Engineer: The site on this CHRD domain-containing protein is mostly loops, mixing acidic side chains with aromatic rings. How does a helical minibinder accommodate both?

The target is: MKKLAVFFLLTIFAASCQKEEESVYTNKELSYNLYKSSDFDYTGKVTVRELTSGGLELRIEMVGEKGGSDYYFPAHLHFGAYDSPDSPTAFLLNPINIKDLTSVTQLGALSDGRVLDFESFKKLNGHIKVHLADSGPEYQIILTAGNIGSNNNDPQAFDPSKITLCSPYY

The starting binder is: DDDDDDDDDGLSPSDRRFLRRFARAAQRRGASRGIATALFVMREMGLNSKQSQRLLRKYFPDDEDEIDRHFAAQQ

A model of the two together, with the target as the first chain:
């Protein structure tokens, strides 16, 4: 009787683990290009996936030279188009490790209080910038960037000379 | 040329390649901005002053005075 109980418990644990992993994502996905934005040779892609919990996961995958250290490129979601003069930060995405050039973020409430779902993300007036650093003069160095949501992400529409940059002085 | 003396810099092969390419791209910003940017990344990756100076002199061989200004307070 006790041997059957132990066997039963092991079976339950295995089934529970498999079920949770299989139900994480829906079939809904968006994809946006990130374009070379500076003298540094980085491009990338953003994939937005709907979670079965109702939230969104943003995956950034950069293309470029990798390193072996734990150095990180900050990634920000901004309101407005990449060339908009008023582009406040909407959300701090997880930074990108140079080892694999990838970050994964579960999107939370934006700085204006909105909580997006998949359909409202499609309509977001926004863009993503990947910075060299999170502050100081190196914050102004944009490695890669691209429009998202309702803003035009076609490669022919991207002009890196038009990227809006904050002055290190105000 | 690129393989010469690289084993003395204390870097993994992937970090050495990363910093070499990053510094070459930084050169396109000009010497002053390029050195400042490259040094920033080196420090964030945990390189000490000796490692950073050696690499900066390798990648910015004509800019020794600008490099020295960044390290003048090291004494």
């Amino acid at each position: 009787m006790k041997k059957l109980a132990v066997f039963f418990l092991l079976t339950i644990f295995a089934a529970s683990c498999q079920k949770e992993e299989e139900s994480v994502y829906t079939n809904k996905e968006l994809s946006y290009n990130l374009y070379k934005s500076s003298d540094f040779d980085y491009t990338g892609k953003v994939t937005v996936r709907e979670l079965t919990s109702g939230g969104l996961e943003l995956r950034i995958e950069m293309v470029g030279e990798k390193g072996g250290s734990d150095y990180y490129f900050p990634a920000h979601l901004h309101f407005g188009a990449y060339d908009s003069p008023d582009s406040p930060t909407a959300f701090l995405l997880n930074p990108i490790n140079i080892k694999d050039l990838t970050s994964v973020t579960q999107l939370g409430a934006l700085s204006d209080g909105r909580v997006l779902d998949f359909e409202s993300f499609k309509k977001l007036n926004g863009h993503i910038k990947v910075h060299l650093a999170d502050s100081g003069p190196e914050y102004q160095i944009i490695l890669t960037a691209g429009n998202i949501g309702s803003n035009n992400n076609d490669p022919q529409a991207f002009d890196p000379s038009k990227i809006t940059l904050c002055s290190p002085y105000y | 040329d690129d393989d010469d003396d690289d084993d003395d810099d204390g870097l993994s092969p992937s970090d050495r390649r990363f910093l070499r390419r990053f510094a070459r791209a930084a050169q396109r910003r000009g010497a002053s901005r390029g050195i400042a940017t490259a040094l920033f990344v080196m420090r964030e990756m945990g390189l000490n002053s000796k490692q950073s100076q050696r690499l900066l002199r390798k990648y910015f061989p004509d800019d020794e005075d600008e490099i020295d200004r960044h390290f003048a307070a090291q004494q």

Analyst: Its first helix lies against target Phe40 and the loop from Glu65 to Ser69, while its second meets target Tyr71, Leu132 and Glu138. All structures and binding outcomes here are computed, with no experimental support.

Engineer: Which direction does affinity move with histidine in place of the binder's own Phe40 and arginine in place of its Glu44?

Analyst: Upward, in the prediction. On the second helix, His40 adds a hydrogen bond to target Glu138, while Arg44 keeps contact with target Tyr71 and gains a salt bridge to Asp134 and a hydrogen bond to Ser135. Both plausibly suit this acidic patch, and they carry forward together in the incumbent, the best design so far.

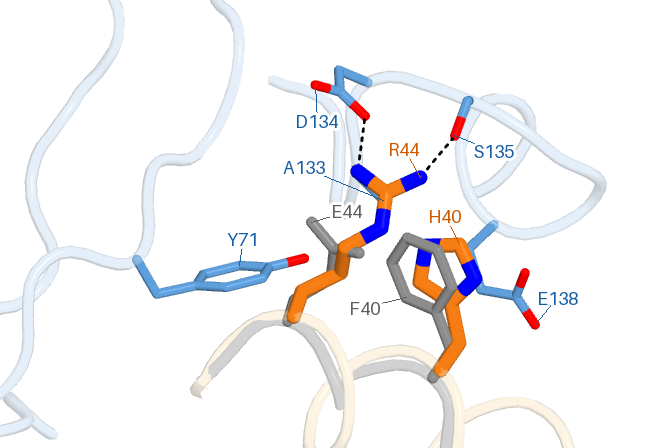
Histidine and arginine in place of binder Phe40 and Glu44, old side chains gray and new orange, with target Tyr71, Asp134, Ser135 and Glu138 in blue. Each close-up shows one of several predicted models, with close polar atoms joined by dashes; the text follows the consensus of the predictions, so the two can differ.

Engineer: Is glutamate in place of both binder Arg21 and Arg44 a neutral change?

Analyst: Yes, neutral as modelled. The salt bridges to target Glu65 and Asp134 disappear, though contact with Glu65 and Tyr71 remains. Those bridges seem dispensable here, and the incumbent stays.

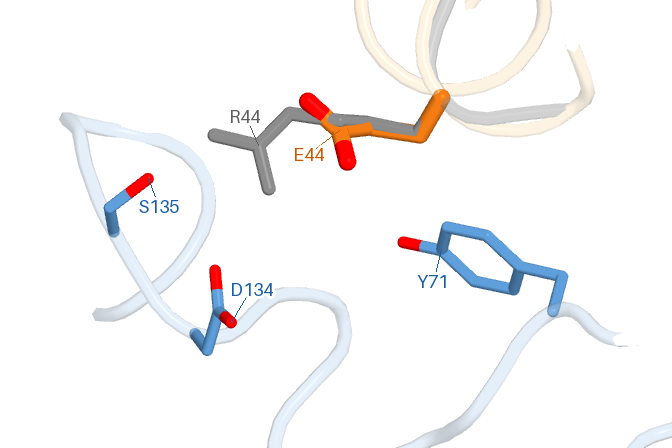
Glutamate in place of binder Arg44, near target Tyr71, Asp134 and Ser135.

Engineer: Can you tell me whether leucine in place of binder Ala36, with alanine in place of Arg44, improves or worsens binding?

Analyst: It is predicted to worsen it. Position 36 only grazes target Glu138 either way, and Ala44 loses the links to target Asp134 and Ser135. Glutamate loses those too, so alanine's shortness or the added leucine may be responsible.

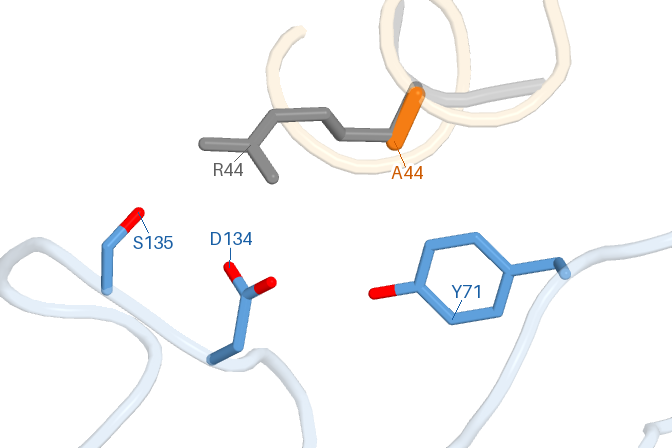
Alanine in place of binder Arg44, near target Tyr71, Asp134 and Ser135.

Engineer: What happens when the binder carries leucine in place of Ala26 and asparagine in place of Met45?

Analyst: Predicted binding deteriorates sharply. In the incumbent, Ala26 rests against target Phe40 and Met45 against target Tyr71. Crowding one ring or offering the other a polar partner could hurt, but the variant has no reliable placement to inspect.

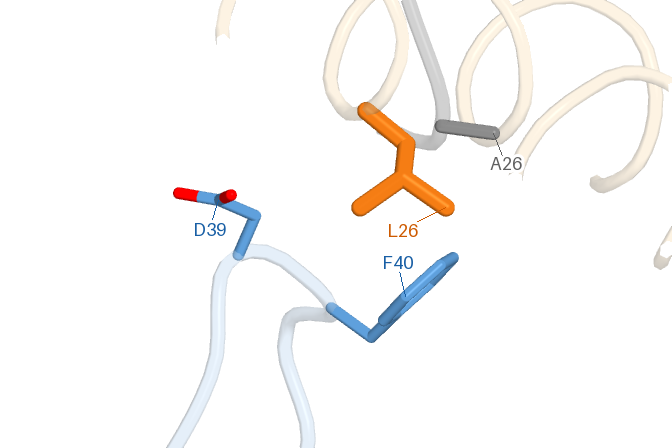
Leucine in place of binder Ala26, overlaid on the incumbent's pose beside target Asp39 and Phe40.

Engineer: What happens in the variant with proline in place of binder Phe18?

Analyst: Computed binding goes down a long way. The phenylalanine spans target Glu65, Lys66, Gly67, Phe73 and Ile98, whereas proline reaches only Glu65 and Ile98. Lacking a backbone NH, it may also disturb the first helix.

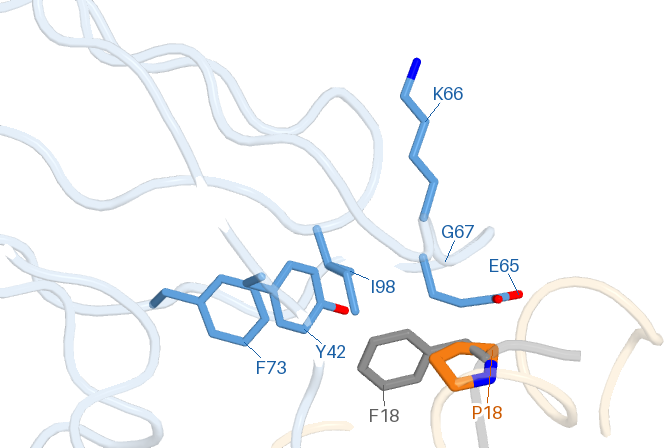
Proline in place of binder Phe18, with target Glu65, Lys66, Gly67, Phe73 and Ile98.

Engineer: Which way does affinity move with tryptophan in place of binder Phe22?

Analyst: Steeply downward, by prediction. The larger ring keeps target Phe40 and Leu132 and adds Tyr42 and Phe73, but binder Ser14, Arg17 and Ala26 each lose an interaction. Its bulk may unseat the first helix.

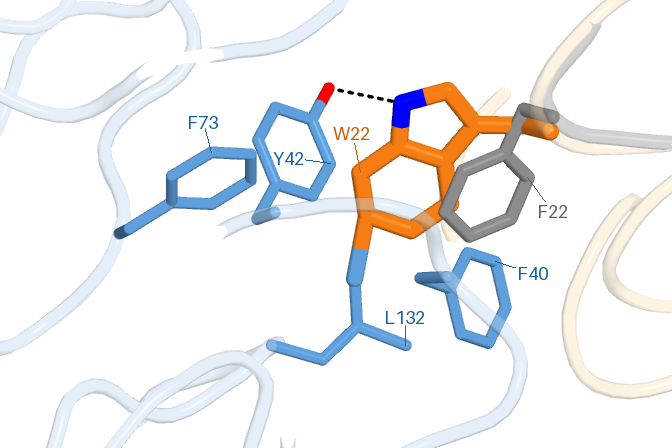
Tryptophan in place of binder Phe22, among target Phe40, Tyr42, Phe73 and Leu132.

Engineer: Is threonine in place of binder Asp15, with lysine in place of Ala25, neutral for binding?

Analyst: No, it is modelled as very detrimental. Thr15 hydrogen-bonds to target Ser69 but gives up aspartate's bonds to the backbone of Gly68 and Ser69. Lys25 gains a salt bridge to target Asp41, while some packing is lost elsewhere. Releasing the loop backbone may be the cost, though neither substitution is isolated.

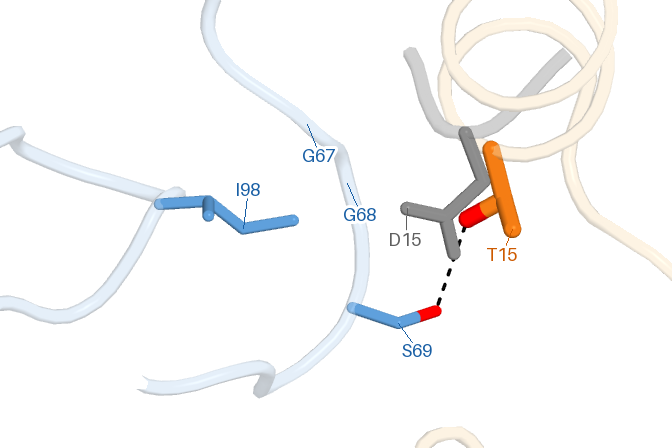
Threonine in place of binder Asp15, beside target Gly67, Gly68 and Ser69.

Engineer: Does leucine in place of binder Phe22 improve or worsen binding?

Analyst: It improves predicted binding, and this variant becomes the incumbent. Leucine stays against target Phe40 but lets go of Leu132, and binder His40 loses target Ala133. Those losses don't explain a gain; given the tryptophan result, a smaller side chain may let the helix settle better.

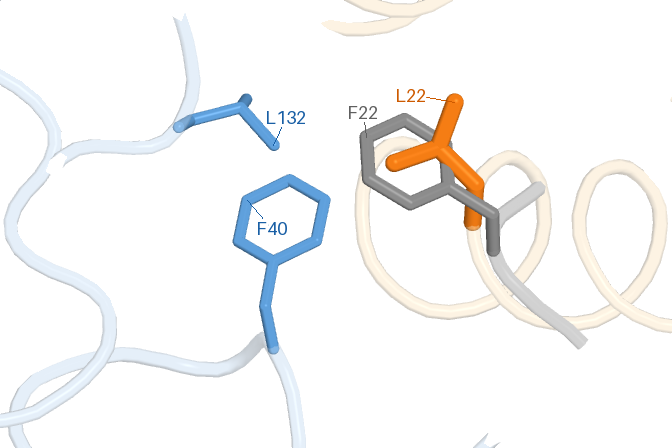
Leucine in place of binder Phe22, with target Phe40 and Leu132.

Engineer: What happens when the binder carries alanine in place of Ser14?

Analyst: Binding is expected to stay level. Either residue touches target Gly67, so the hydroxyl appears unnecessary. The incumbent keeps serine.

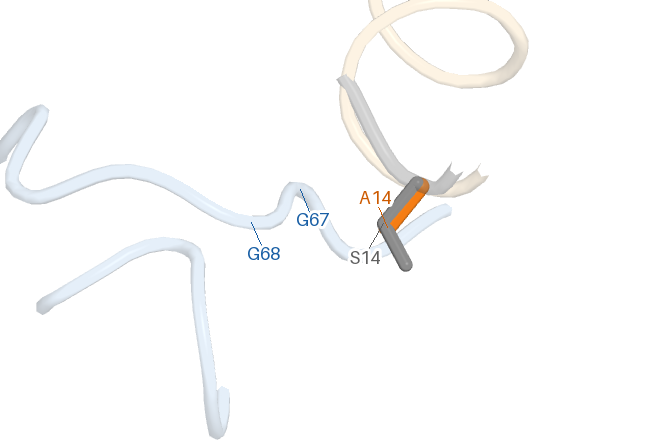
Alanine in place of binder Ser14, beside target Gly67 and Gly68.

Engineer: What happens in the variant with leucine in place of binder Phe18?

Analyst: Modelled binding falls greatly. Leucine touches target Tyr42 instead of Lys66, Gly67, Phe73 and Ile98, and other first-helix contacts rearrange. Hydrophobicity alone seems insufficient where a broad, flat ring fits.

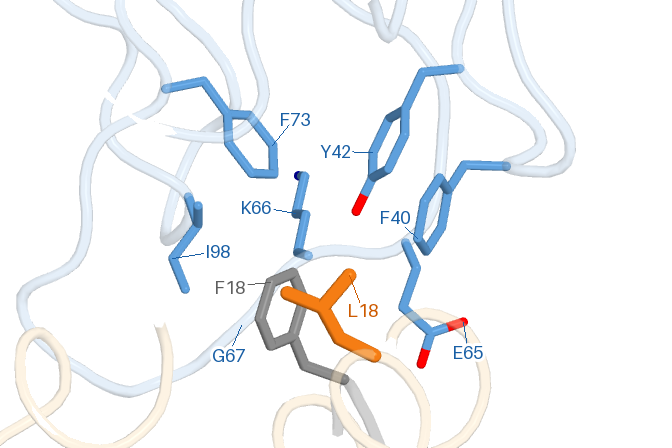
Leucine in place of binder Phe18, with target Tyr42, Lys66, Gly67, Phe73 and Ile98.

Engineer: Which direction does affinity take with glycine in place of binder Ala25?

Analyst: Sharply downward, as computed. Without its methyl group, the residue only brushes target Asp39 and Phe40, and binder Phe18 loses target Lys66 and Gly67. The first helix may sit differently in this variant.

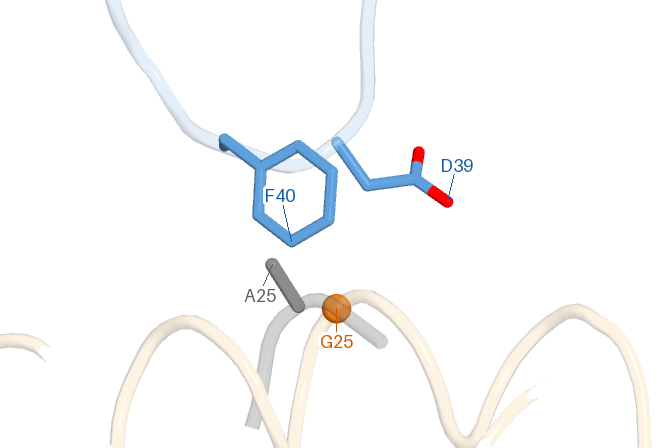
Glycine in place of binder Ala25, near target Asp39 and Phe40.

Engineer: Is leucine in place of binder Ala26, with isoleucine in place of Val41, a neutral change?

Analyst: No, predicted binding suffers badly. Leu26 still meets target Phe40, and Ile41 target Tyr71 and Leu132. Binder Arg28 loses target Asp39, while binder Thr37 gains a hydrogen bond to target Glu138. These contacts explain little, although both Leu26 variants fare poorly, which suggests crowding.

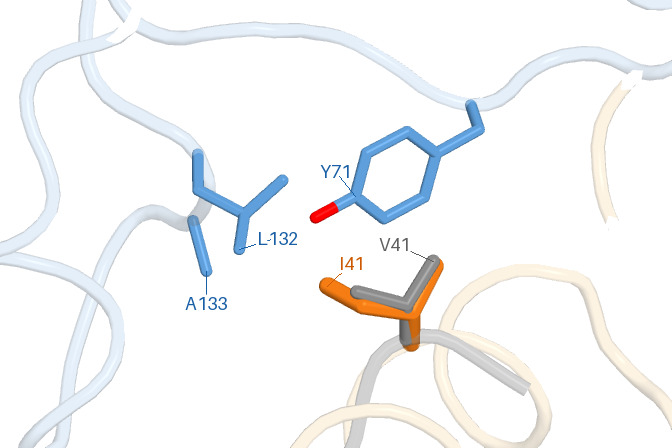
Isoleucine in place of binder Val41, with target Tyr71, Leu132 and Ala133.

Engineer: Can you tell me whether phenylalanine back in place of binder His40 helps or harms binding?

Analyst: Neither; the prediction looks neutral, so histidine stays. Its hydrogen bonds to target Glu138 and the Ser135 backbone give way to packing against Ala133 and Glu138. Binder Thr37 picks up a hydrogen bond to that glutamate, perhaps compensating.

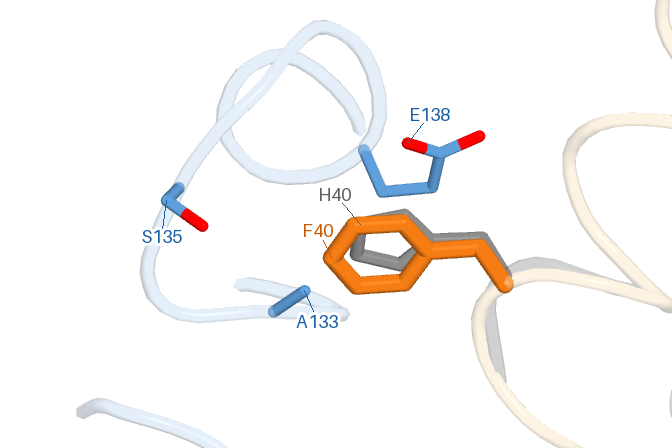
Phenylalanine in place of binder His40, with target Ala133, Ser135 and Glu138.

Engineer: What happens when the binder carries both glycine in place of Ala25 and phenylalanine in place of His40?

Analyst: Computed binding stays about level, and the incumbent stands. Gly25 again has little contact with target Phe40, and binder position 40 again trades hydrogen bonds for packing. The contacts don't settle why glycine is tolerated here.

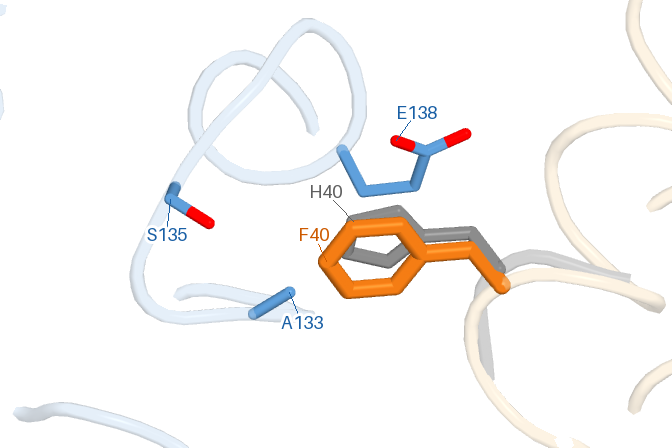
Phenylalanine in place of binder His40 in the paired variant, beside target Ala133, Ser135 and Glu138.

Engineer: What happens in the variant with glutamine in place of binder Ala26?

Analyst: Binding is predicted to drop steeply. No dependable bound arrangement emerges, but this lone substitution supports the inference that alanine's spot against target Phe40 has little spare room.

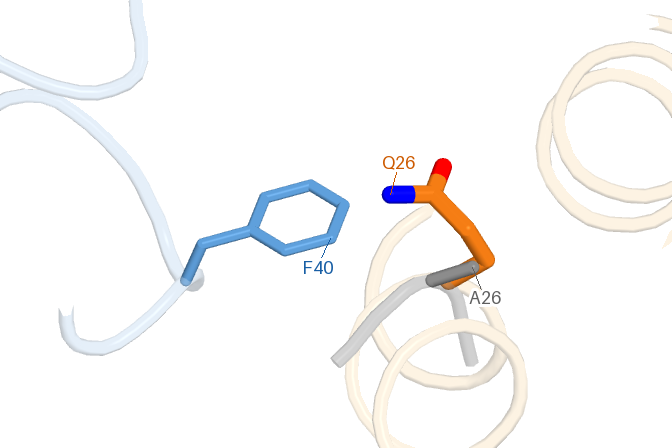
Glutamine in place of binder Ala26, with target Phe40.

Engineer: Which way does affinity move with alanine in place of binder Ser14 and glycine in place of Ala25?

Analyst: Nowhere much in the prediction, so the incumbent remains. Ala14 keeps contact with target Gly67, while Gly25 merely skims target Asp39 and Phe40. Losing that methyl evidently isn't always costly.

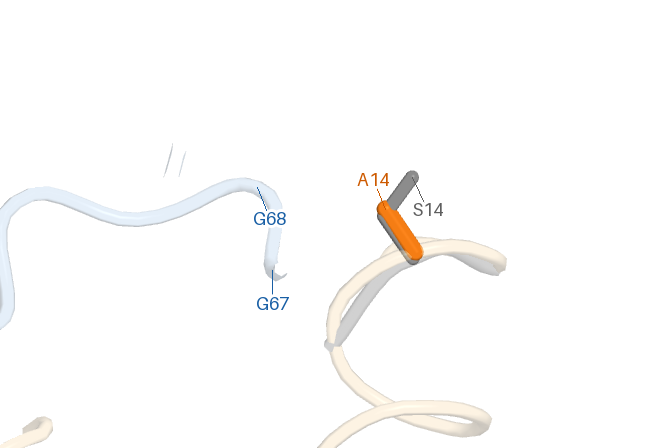
Alanine in place of binder Ser14 in the paired variant, near target Gly67 and Gly68.

Engineer: Is methionine in place of binder Phe18, with tyrosine in place of Val41, neutral?

Analyst: No, it is computed to be strongly detrimental, and the binder cannot be placed with confidence. Removing the ring beside target Phe73 and Ile98 fits the earlier losses, but tyrosine could also crowd target Tyr71 and Leu132.

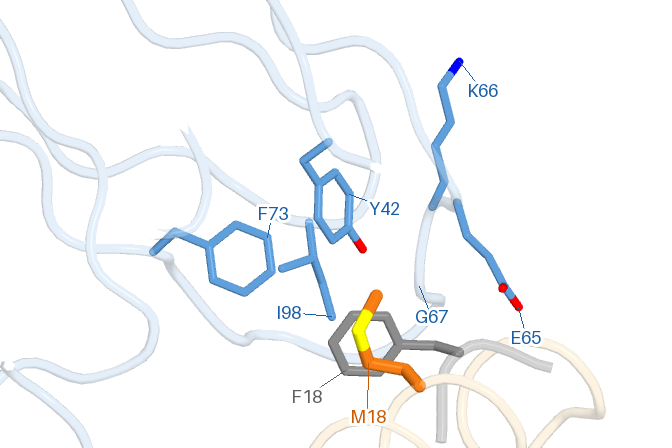
Methionine in place of binder Phe18, with target Lys66, Gly67, Phe73 and Ile98.

Engineer: Which design comes out best overall?

Analyst: The one with leucine in place of binder Phe22, histidine in place of Phe40 and arginine in place of Glu44. Its interface is confidently modelled, and its predicted binding is far better than the starting design's.

Its sequence is: DDDDDDDDDGLSPSDRRFLRRLARAAQRRGASRGIATALHVMRRMGLNSKQSQRLLRKYFPDDEDEIDRHFAAQQ

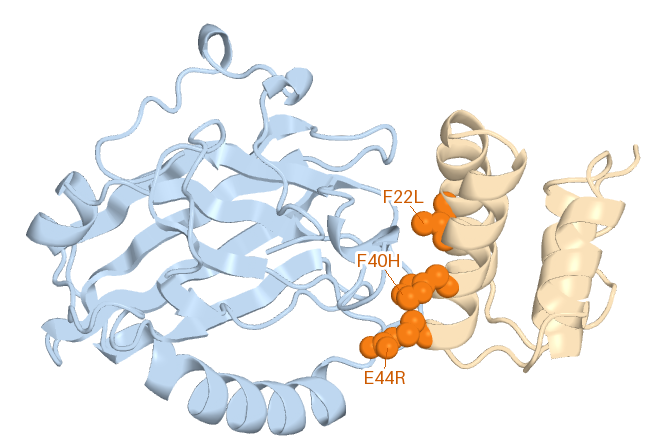
The whole final complex, target pale blue and binder pale orange, with side chains that differ from the start as orange spheres.

Engineer: So what does this target want from a binder?

Analyst: On the first helix, the predictions favor an aromatic Phe18 against target Gly67, Phe73 and Ile98, and modest hydrophobic side chains around target Phe40: leucine at 22 and alanine at 26. Alanine is also the safer choice at 25, where glycine is erratic. Binder Asp15 seems worth keeping for its bonds to the target's loop backbone, while position 14 accepts serine or alanine.

On the second helix, they favor His40 with Arg44 facing the acidic patch, although phenylalanine does about as well at 40 and the salt bridge is not shown to be essential. Binder Val41 and Met45 give target Tyr71 nonpolar cover, but their substitutions come only in pairs. The predictions argue against removing the ring at 18, enlarging 22 or 26, and assuming that more contacts mean a better fit.